Minibinder design against host attachment protein

Target sequence: MRRIPRGTWVLVADGASARLFTNIGGENGQVVLHQEAAIALDPKEGEMPAILPPEVNAKEAEEAGFAREMARRLNEHALHSRFQHLVLAADPQTLGQMRPLLHEEVRSRLLVEVPKNYTNLRREQIEQALAPDF

Starting binder: HRRRFYLTQRRTFPGEEIEDVFESVKRYARSISSRIDVRYLIEVGPDQSAPPGSDLYVADVTFVSSDPADIAAIR

Predicted starting complex, target first:
């Protein structure tokens, strides 16, 4: 894993949940994560209704989903310069759904995509997974 | 053309760790969903009206149903 700058945002997601961290790591380049936020959908099986206000037409409402909302939030934050570096860790399906929706301002800040679902790991385990290899 | 009805409940959690807040809110939302036919979204994050680093968290739970009676029953 490449060295992760201090202040880097780390978004850990799957198709129904996300946890947002910042790297507050010390002078030695150690990864130390502080969790800033979390979001989770109801785990019930079946079609997930649009919980956020729907788009104008039915097709956009059908395309509304958790990955779309996560991409929308990242795009908004990048356009407001709220982070300079991003690590995005999610299962391959969620990554594939998000990637085409990411604004260039997000893409230019993206250090790495990690195709793994870390949403159920403890913070310390995520820190170990993101530790630099040197 | 389906209509959806929403209710968002907000609660502030001073002095608690975000993981504990998240688990507490999940337990609450699950208890509502077990007795009322609603789906939900949970969001937990820092209170934007507070200074950075103040350990004040806000949790929003948004419930949704196609039946407005379900939303009314939450209250």
């Amino acid at each position: 894993m490449r060295r992760i700058p201090r202040g880097t945002w780390v978004l850990v997601a799957d198709g129904a949940s996300a946890r947002l961290f910042t790297n507050i790591g010390g002078e030695n380049g150690q990864v130390v994560l502080h969790q800033e936020a979390a979001i989770a959908l109801d785990p019930k099986e079946g079609e997930m209704p649009a919980i956020l206000p729907p788009e104008v037409n039915a097709k956009e409402a059908e395309e509304a989903g958790f990955a779309r909302e996560m991409a929308r939030r990242l795009n908004e934050h990048a356009l407001h310069s709220r982070f300079q570096h991003l690590v995005l860790a999610a299962d391959p399906q969620t990554l594939g759904q998000m990637r085409p929706l990411l604004h260039e301002e997000v893409r230019s800040r993206l250090l790495v995509e990690v195709p793994k679902n870390y949403t159920n790991l403890r913070r310390e385990q995520i820190e170990q997974a993101l530790a630099p290899d040197f | 053309h389906r209509r959806r009805f929403y209710l968002t409940q907000r609660r502030t959690f001073p002095g608690e760790e975000i993981e504990d807040v998240f688990e507490s809110v999940k337990r609450y939302a699950r208890s509502i969903s077990s007795r009322i036919d609603v789906r939900y979204l949970i969001e937990v994050g820092p209170d934007q009206s507070a200074p950075p680093g103040s350990d004040l968290y806000v949790a929003d739970v948004t419930f949704v149903s196609s039946d407005p009676a379900d939303i009314a029953a939450i209250r």

All structures and effects on binding described here are computed estimates, with no experimental test behind them.

1. Compared with the starting binder, which is the first parent, the variant carrying E19S+V64T shows a large loss of predicted affinity. In the parent, E19 only grazes target Q35, and V64 grazes target P49 and I51. The variant cannot be placed reliably on the target, which such light contacts do not explain.

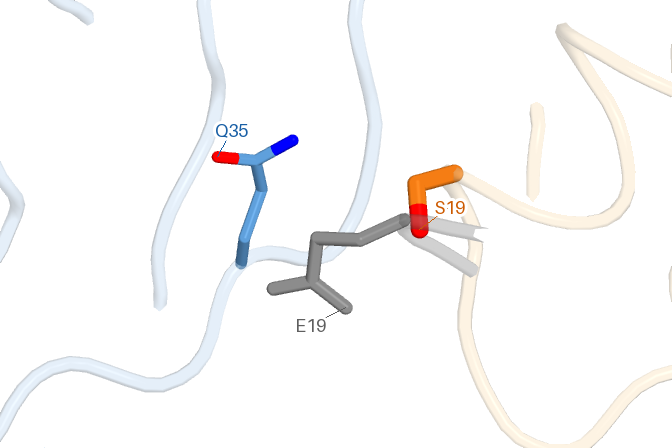
E19S beside target Q35, with the old side chain in gray, the new one in orange and the target in blue. Throughout, dashed lines are the polar contacts of just the one model drawn; only those that persist from model to model count as bonds in the text.

2. It seems that R39M+E43R, modeled in the parent, is very unfavorable to binding. On the binder's second strand, R39 forms a salt bridge with target D42 and hydrogen bonds to the backbone of target D42, K44 and E47, while E43 pairs with target R73. No dependable pose emerges, plausibly because methionine cannot make those polar bonds and R43 would face a like charge.

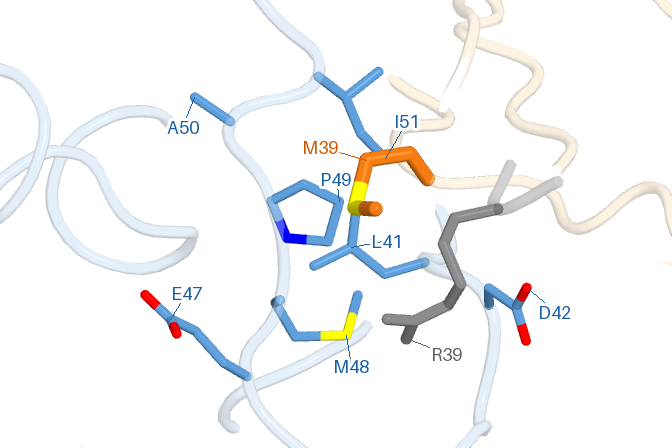
R39M among target D42, E47, M48 and P49.

3. What is modeled here is R4E+S33Y, and it appears to impair binding severely. The binder loses S33's hydrogen bond to target K44 and R4's slight touch on target A50, and neither replacement finds a steady partner. The pose shifts, and target D42 trades its salt bridge with binder R39 for one with binder R30, perhaps a poor exchange.

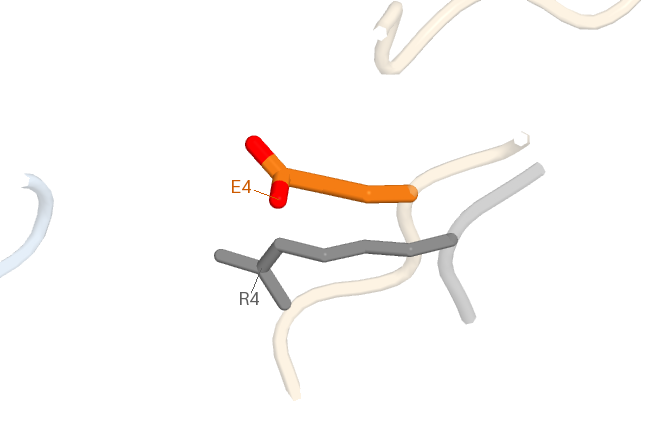
R4E, with no target residue near enough to draw.

4. I18L+R39V, within the binding region, strongly disfavors predicted binding. Binder I18, in the first helix, rests against target Q35 and A37 in the parent, whereas the variant has no clear placement. Valine lacks arginine's reach and charge for holding the target's D42 loop, although I18L may share the blame.

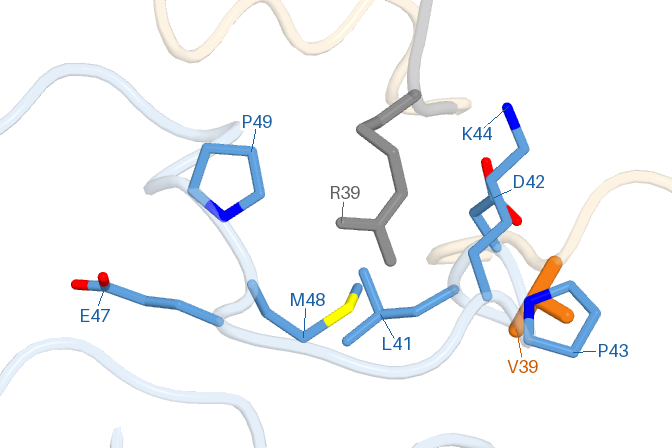
R39V near target D42, K44, E47 and P49.

5. V38R+Y40Q is expected to leave the binder holding the target much less tightly. Binder position 38, in a loop, makes only glancing contacts before and after. Q40 keeps the backbone hydrogen bond with target D42 and adds another bond to it, but the pose shifts and binder R39 lets go of D42. As in variant 3, binder R30 takes over the salt bridge, apparently without making up the loss.

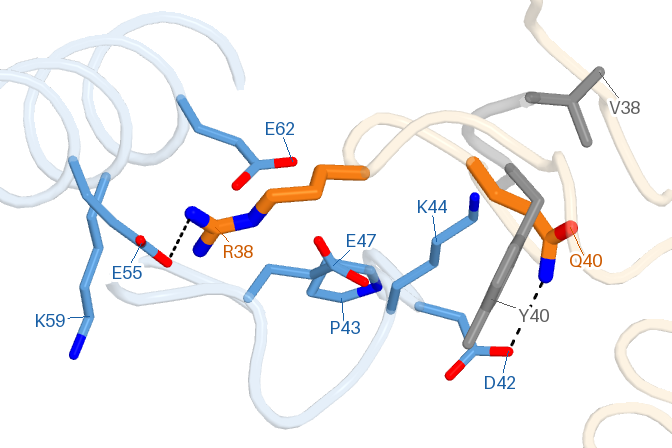
V38R+Y40Q with target D42, K44, E47 and E62.

6. The E19Q+R39I variant is predicted to be a far weaker binder than the parent. It has no trustworthy pose. Since binder E19 only brushes target Q35, the likelier cause is that isoleucine cannot replace R39's salt bridge and hydrogen bonds to the target loop.

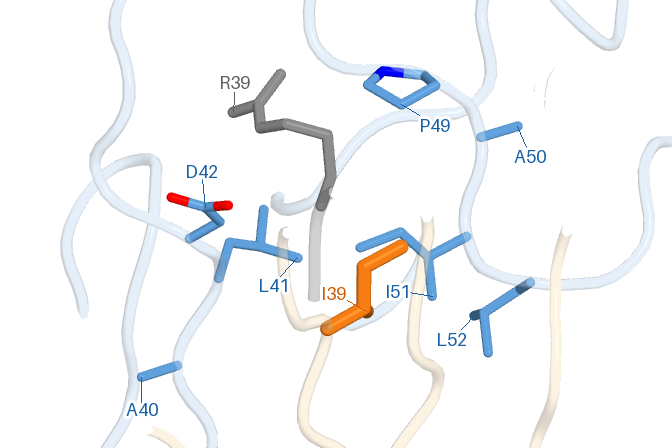
R39I near target L41, D42, P49 and I51.

7. Compared with the parent, the binder carrying Y40W+L41I shows a gain in predicted affinity. Where Y40 lay against target D42 alone, W40 spreads over target A40, L41, D42 and P43, keeping the backbone bond with D42 and adding a second hydrogen bond. Binder I41 retains target I39 but gives up target L41 and I51, and the shifted pose brings binder I42 against target A40 and binder E43 against target A37. The broader ring is a plausible source of the gain, though neither edit is tested alone. This variant becomes the parent.

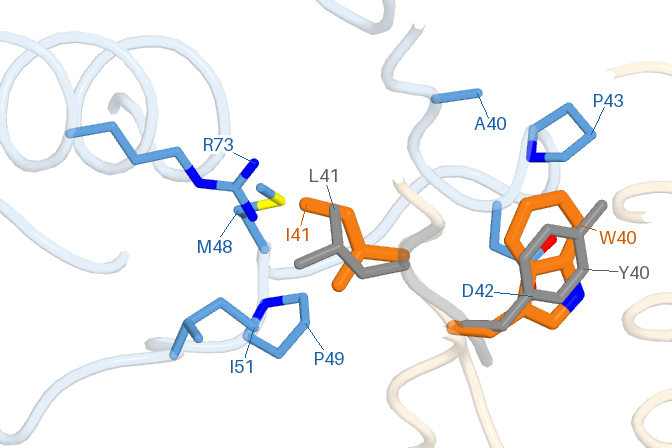
Y40W+L41I with target A40, D42, P43 and I51.

8. Modeled in the new parent, I18S+V44Y seems highly unfavorable to binding. In the parent, I18 contacts target Q35 and A37, and V44 pairs backbone to backbone with target A38. The variant finds no convincing position. Serine may be too small and polar to replace the isoleucine, and tyrosine may crowd the paired strands.

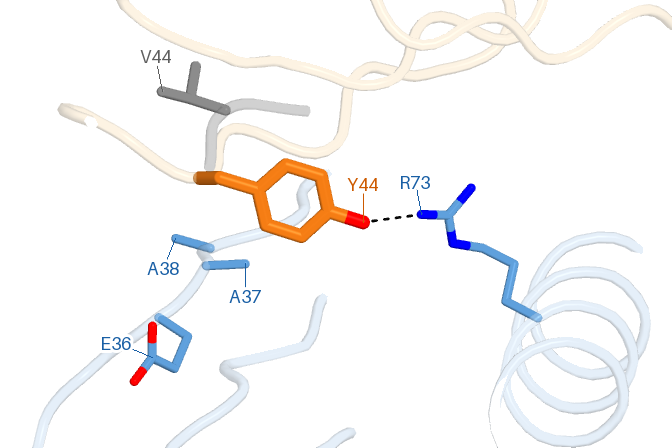
V44Y beside target E36, A37, A38 and R73.

9. The edits modeled next are W40M+P46N, and they appear to impair binding greatly. They remove the ring covering target A40 through P43 and the proline resting on target E36, and the pose becomes uncertain. A flexible methionine is probably a poor substitute for a broad, flat surface, but P46N could also contribute.

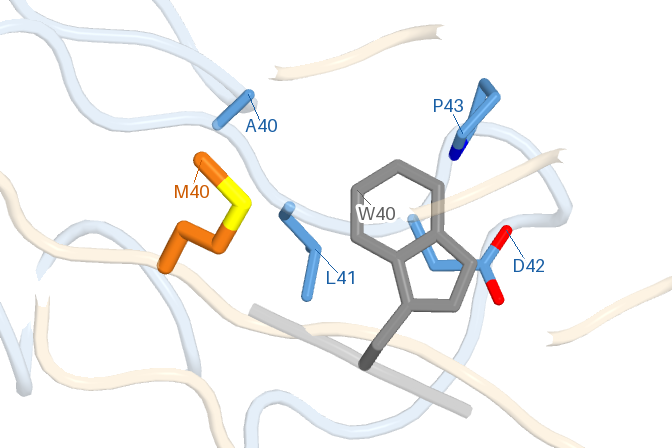
W40M against target A40, L41, D42 and P43.

10. S24G+G45E heavily disfavors binding in the prediction. Binder position 24 has no lasting target contact in either form. E45 sits more firmly on target A37 than glycine did, while binder E43 and P46 lose their hold on target A37 and E36, respectively. These small changes do not explain the drop; glycine may instead destabilize the binder's first helix.

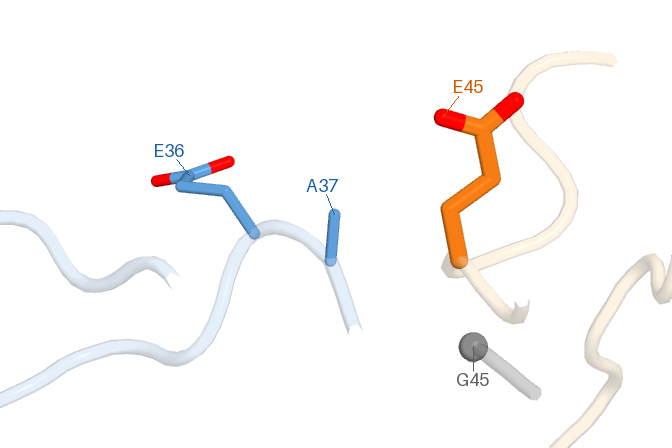
G45E beside target E36 and A37.

11. I42V+T62I is expected to leave the binder attached much less tightly. The binder adopts a different pose, in which position 42 has lost its backbone pairing with target A40 and merely skims target Q35. Position 62, on the third strand, goes from no steady contact to a faint one with target E69. The contacts do not reveal which edit drives the move.

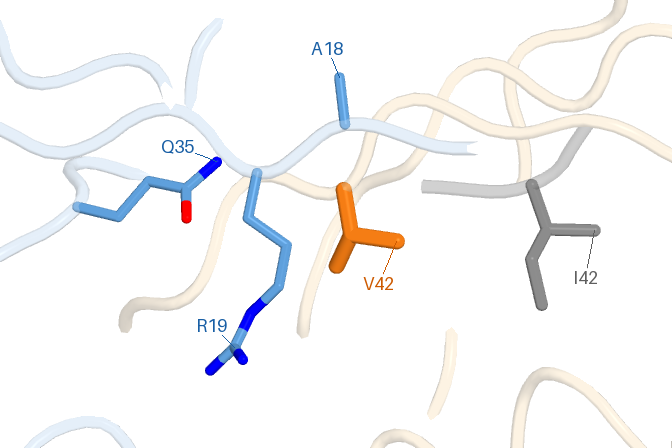
I42V with target A18, R19 and Q35.

12. The E23F+I42V variant is a stronger predicted binder than the parent. E23 had no steady partner, but F23 lies against target R19, N120 and R122, where the long arginine side chains offer good surfaces for an aromatic ring. V42 keeps the backbone bond with target A40, and a shift in pose lets binder E19 form a salt bridge with target R122. Valine at 42 is therefore compatible with strand pairing, which casts suspicion on T62I in variant 11. The new helix contacts may explain the gain, though the edits are not separated. Both pass into the new parent.

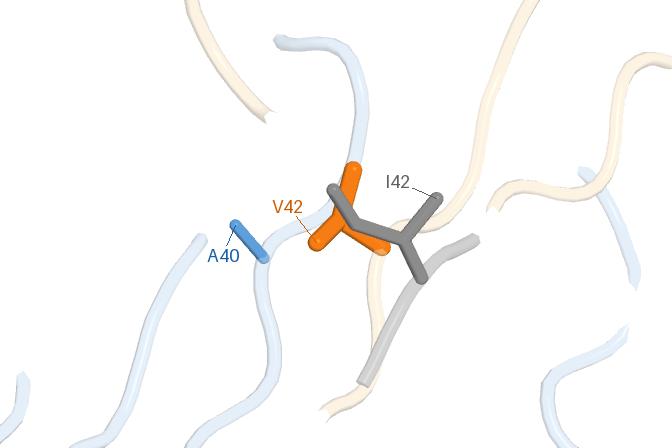
I42V beside target A40.

13. Relative to this parent, the binder carrying R39M+E43Q shows a steep loss of computed affinity. R39 now bonds to the backbone of target G46 as well as D42, K44 and E47, and binder E43 still pairs with target R73. No reliable pose remains. Unlike variant 2, this one reverses no charge, suggesting that losing the two salt bridges and the arginine's hydrogen bonds is damaging enough.

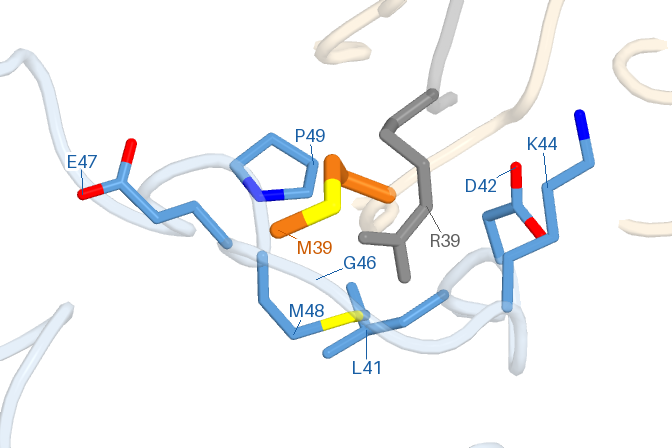
R39M among target D42, K44, G46 and E47.

14. It seems from the model that S33N+E43Y is very unfavorable to binding. The parent's S33 makes a backbone hydrogen bond to target K44, and its E43 leans on target I39 while pairing with target R73. The variant's placement is unresolved even with R39 intact, hinting that the negative charge at 43 matters in its own right, although S33N cannot be excluded.

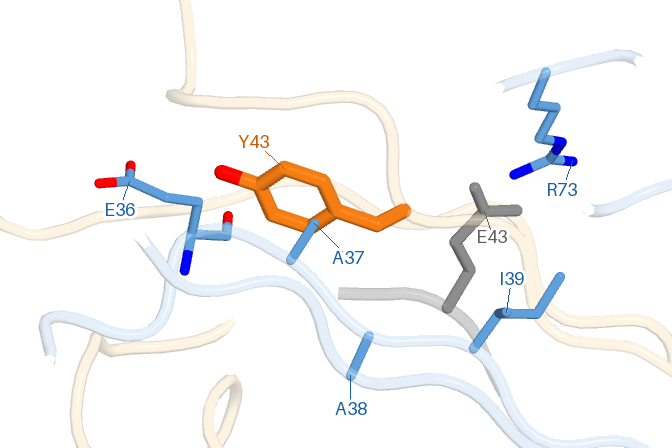
E43Y near target A37, I39 and R73.

15. What is modeled in this case is R2P+V42I, and it appears to weaken binding sharply. Binder position 2, in a loop, has no stable contact either way. The binder docks differently, with I42 only just reaching target E45 and R73 instead of pairing with target A40. Isoleucine made that pairing in earlier parents, so the contacts leave the cause open.

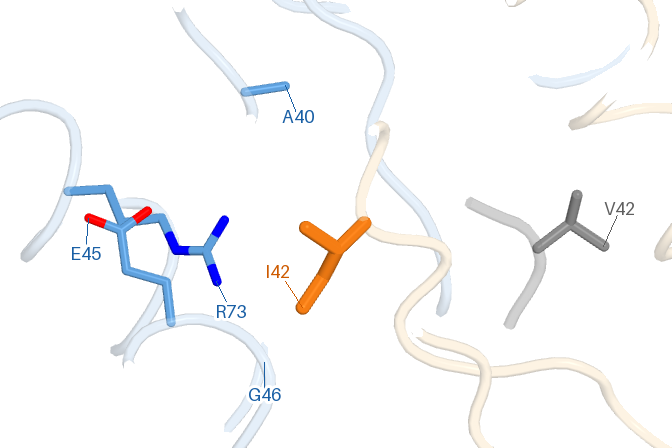
V42I with target A40, E45, G46 and R73.

16. G15A+F23A, in the binder's first helix, strongly disfavors modeled binding. Alanine cannot cover target R19, N120 and R122 as F23 does, and no well-defined pose results. Earlier parents docked without F23, however, so replacing G15 may also matter: it has no steady target contact, but glycine permits backbone shapes that alanine resists.

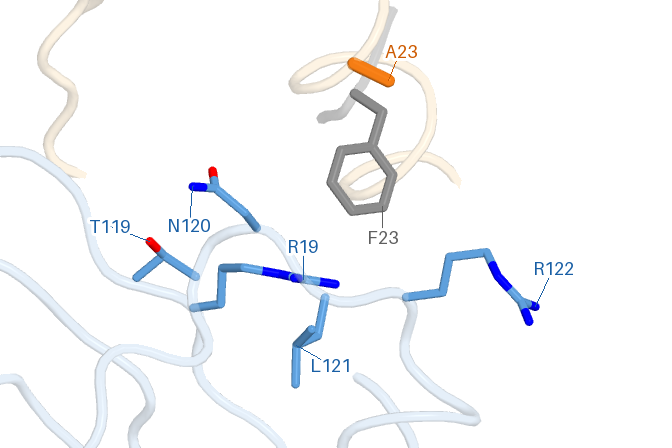
F23A facing target R19, N120 and R122.

17. By prediction, E19R+F22Y leaves the binder gripping the target far less tightly. In this parent, binder E19 forms salt bridges with target R19 and R122 and bonds to the backbone of target R123, while F22 nestles against target R19, A38, I39 and A40. The variant cannot be positioned with confidence. Arginine would probably be repelled by this basic patch, and tyrosine's hydroxyl may not fit.

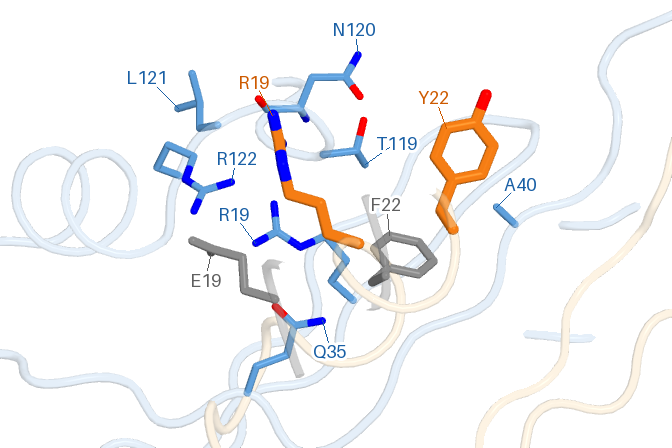
E19R+F22Y with target R19, Q35, A40 and R122.

18. The W40I+Y57K variant is computed to be a much weaker binder than the parent. Binder Y57, on the third strand, has only marginal contact with target H34 and E36, whereas W40 covers target A40 through P43. With no settled pose to inspect, loss of the tryptophan is the likelier explanation, in line with variant 9.

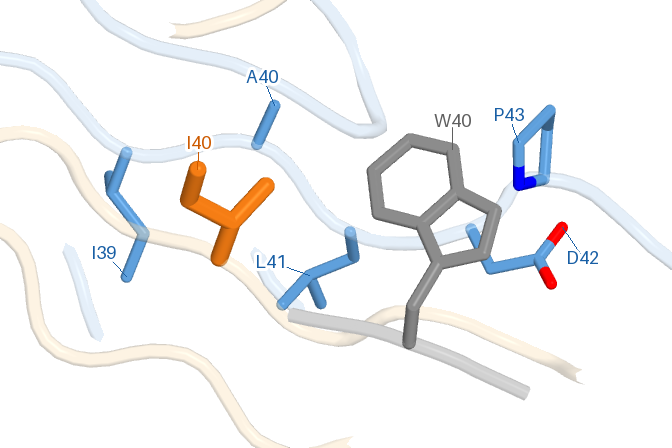
W40I against target A40, L41, D42 and P43.

The best design is variant 12, which carries E23F+Y40W+L41I+I42V relative to the start. It is predicted to bind far better than the starting binder, and its interface is modeled with confidence.

Final binder: HRRRFYLTQRRTFPGEEIEDVFFSVKRYARSISSRIDVRWIVEVGPDQSAPPGSDLYVADVTFVSSDPADIAAIR

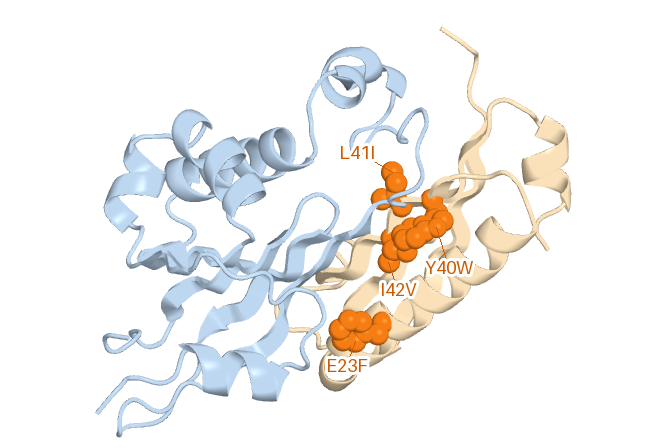
The whole final complex, with the target in pale blue, the binder in pale orange and the side chains changed from the start as orange spheres.

The predictions favor a binder whose second strand runs along the target, with the backbones of binder positions 40, 42 and 44 bonded to target D42, A40 and A38, respectively. On that strand they favor arginine at 39 to hold the target loop from D42 to E47, an aromatic ring at 40, preferably tryptophan, an aliphatic side chain at 41 against target I39, and glutamate at 43 opposite target R73. Valine serves at 42 and 44, though the choice between valine and isoleucine at 42 is not settled.

The binder's first helix supplies the other main contact surface. Here the predictions favor isoleucine at 18 against target Q35 and E36, phenylalanines at 22 and 23 beside target R19, and acidic side chains at 19 and 20 facing target R122.

Because every edit comes paired with another, these preferences are inferences. With that limit, the predictions argue against hydrophobic replacements for binder R39, a nonaromatic residue at 40, removing the negative charge at 43, a positive charge at 19, and shrinking the side chains at 18 or 23.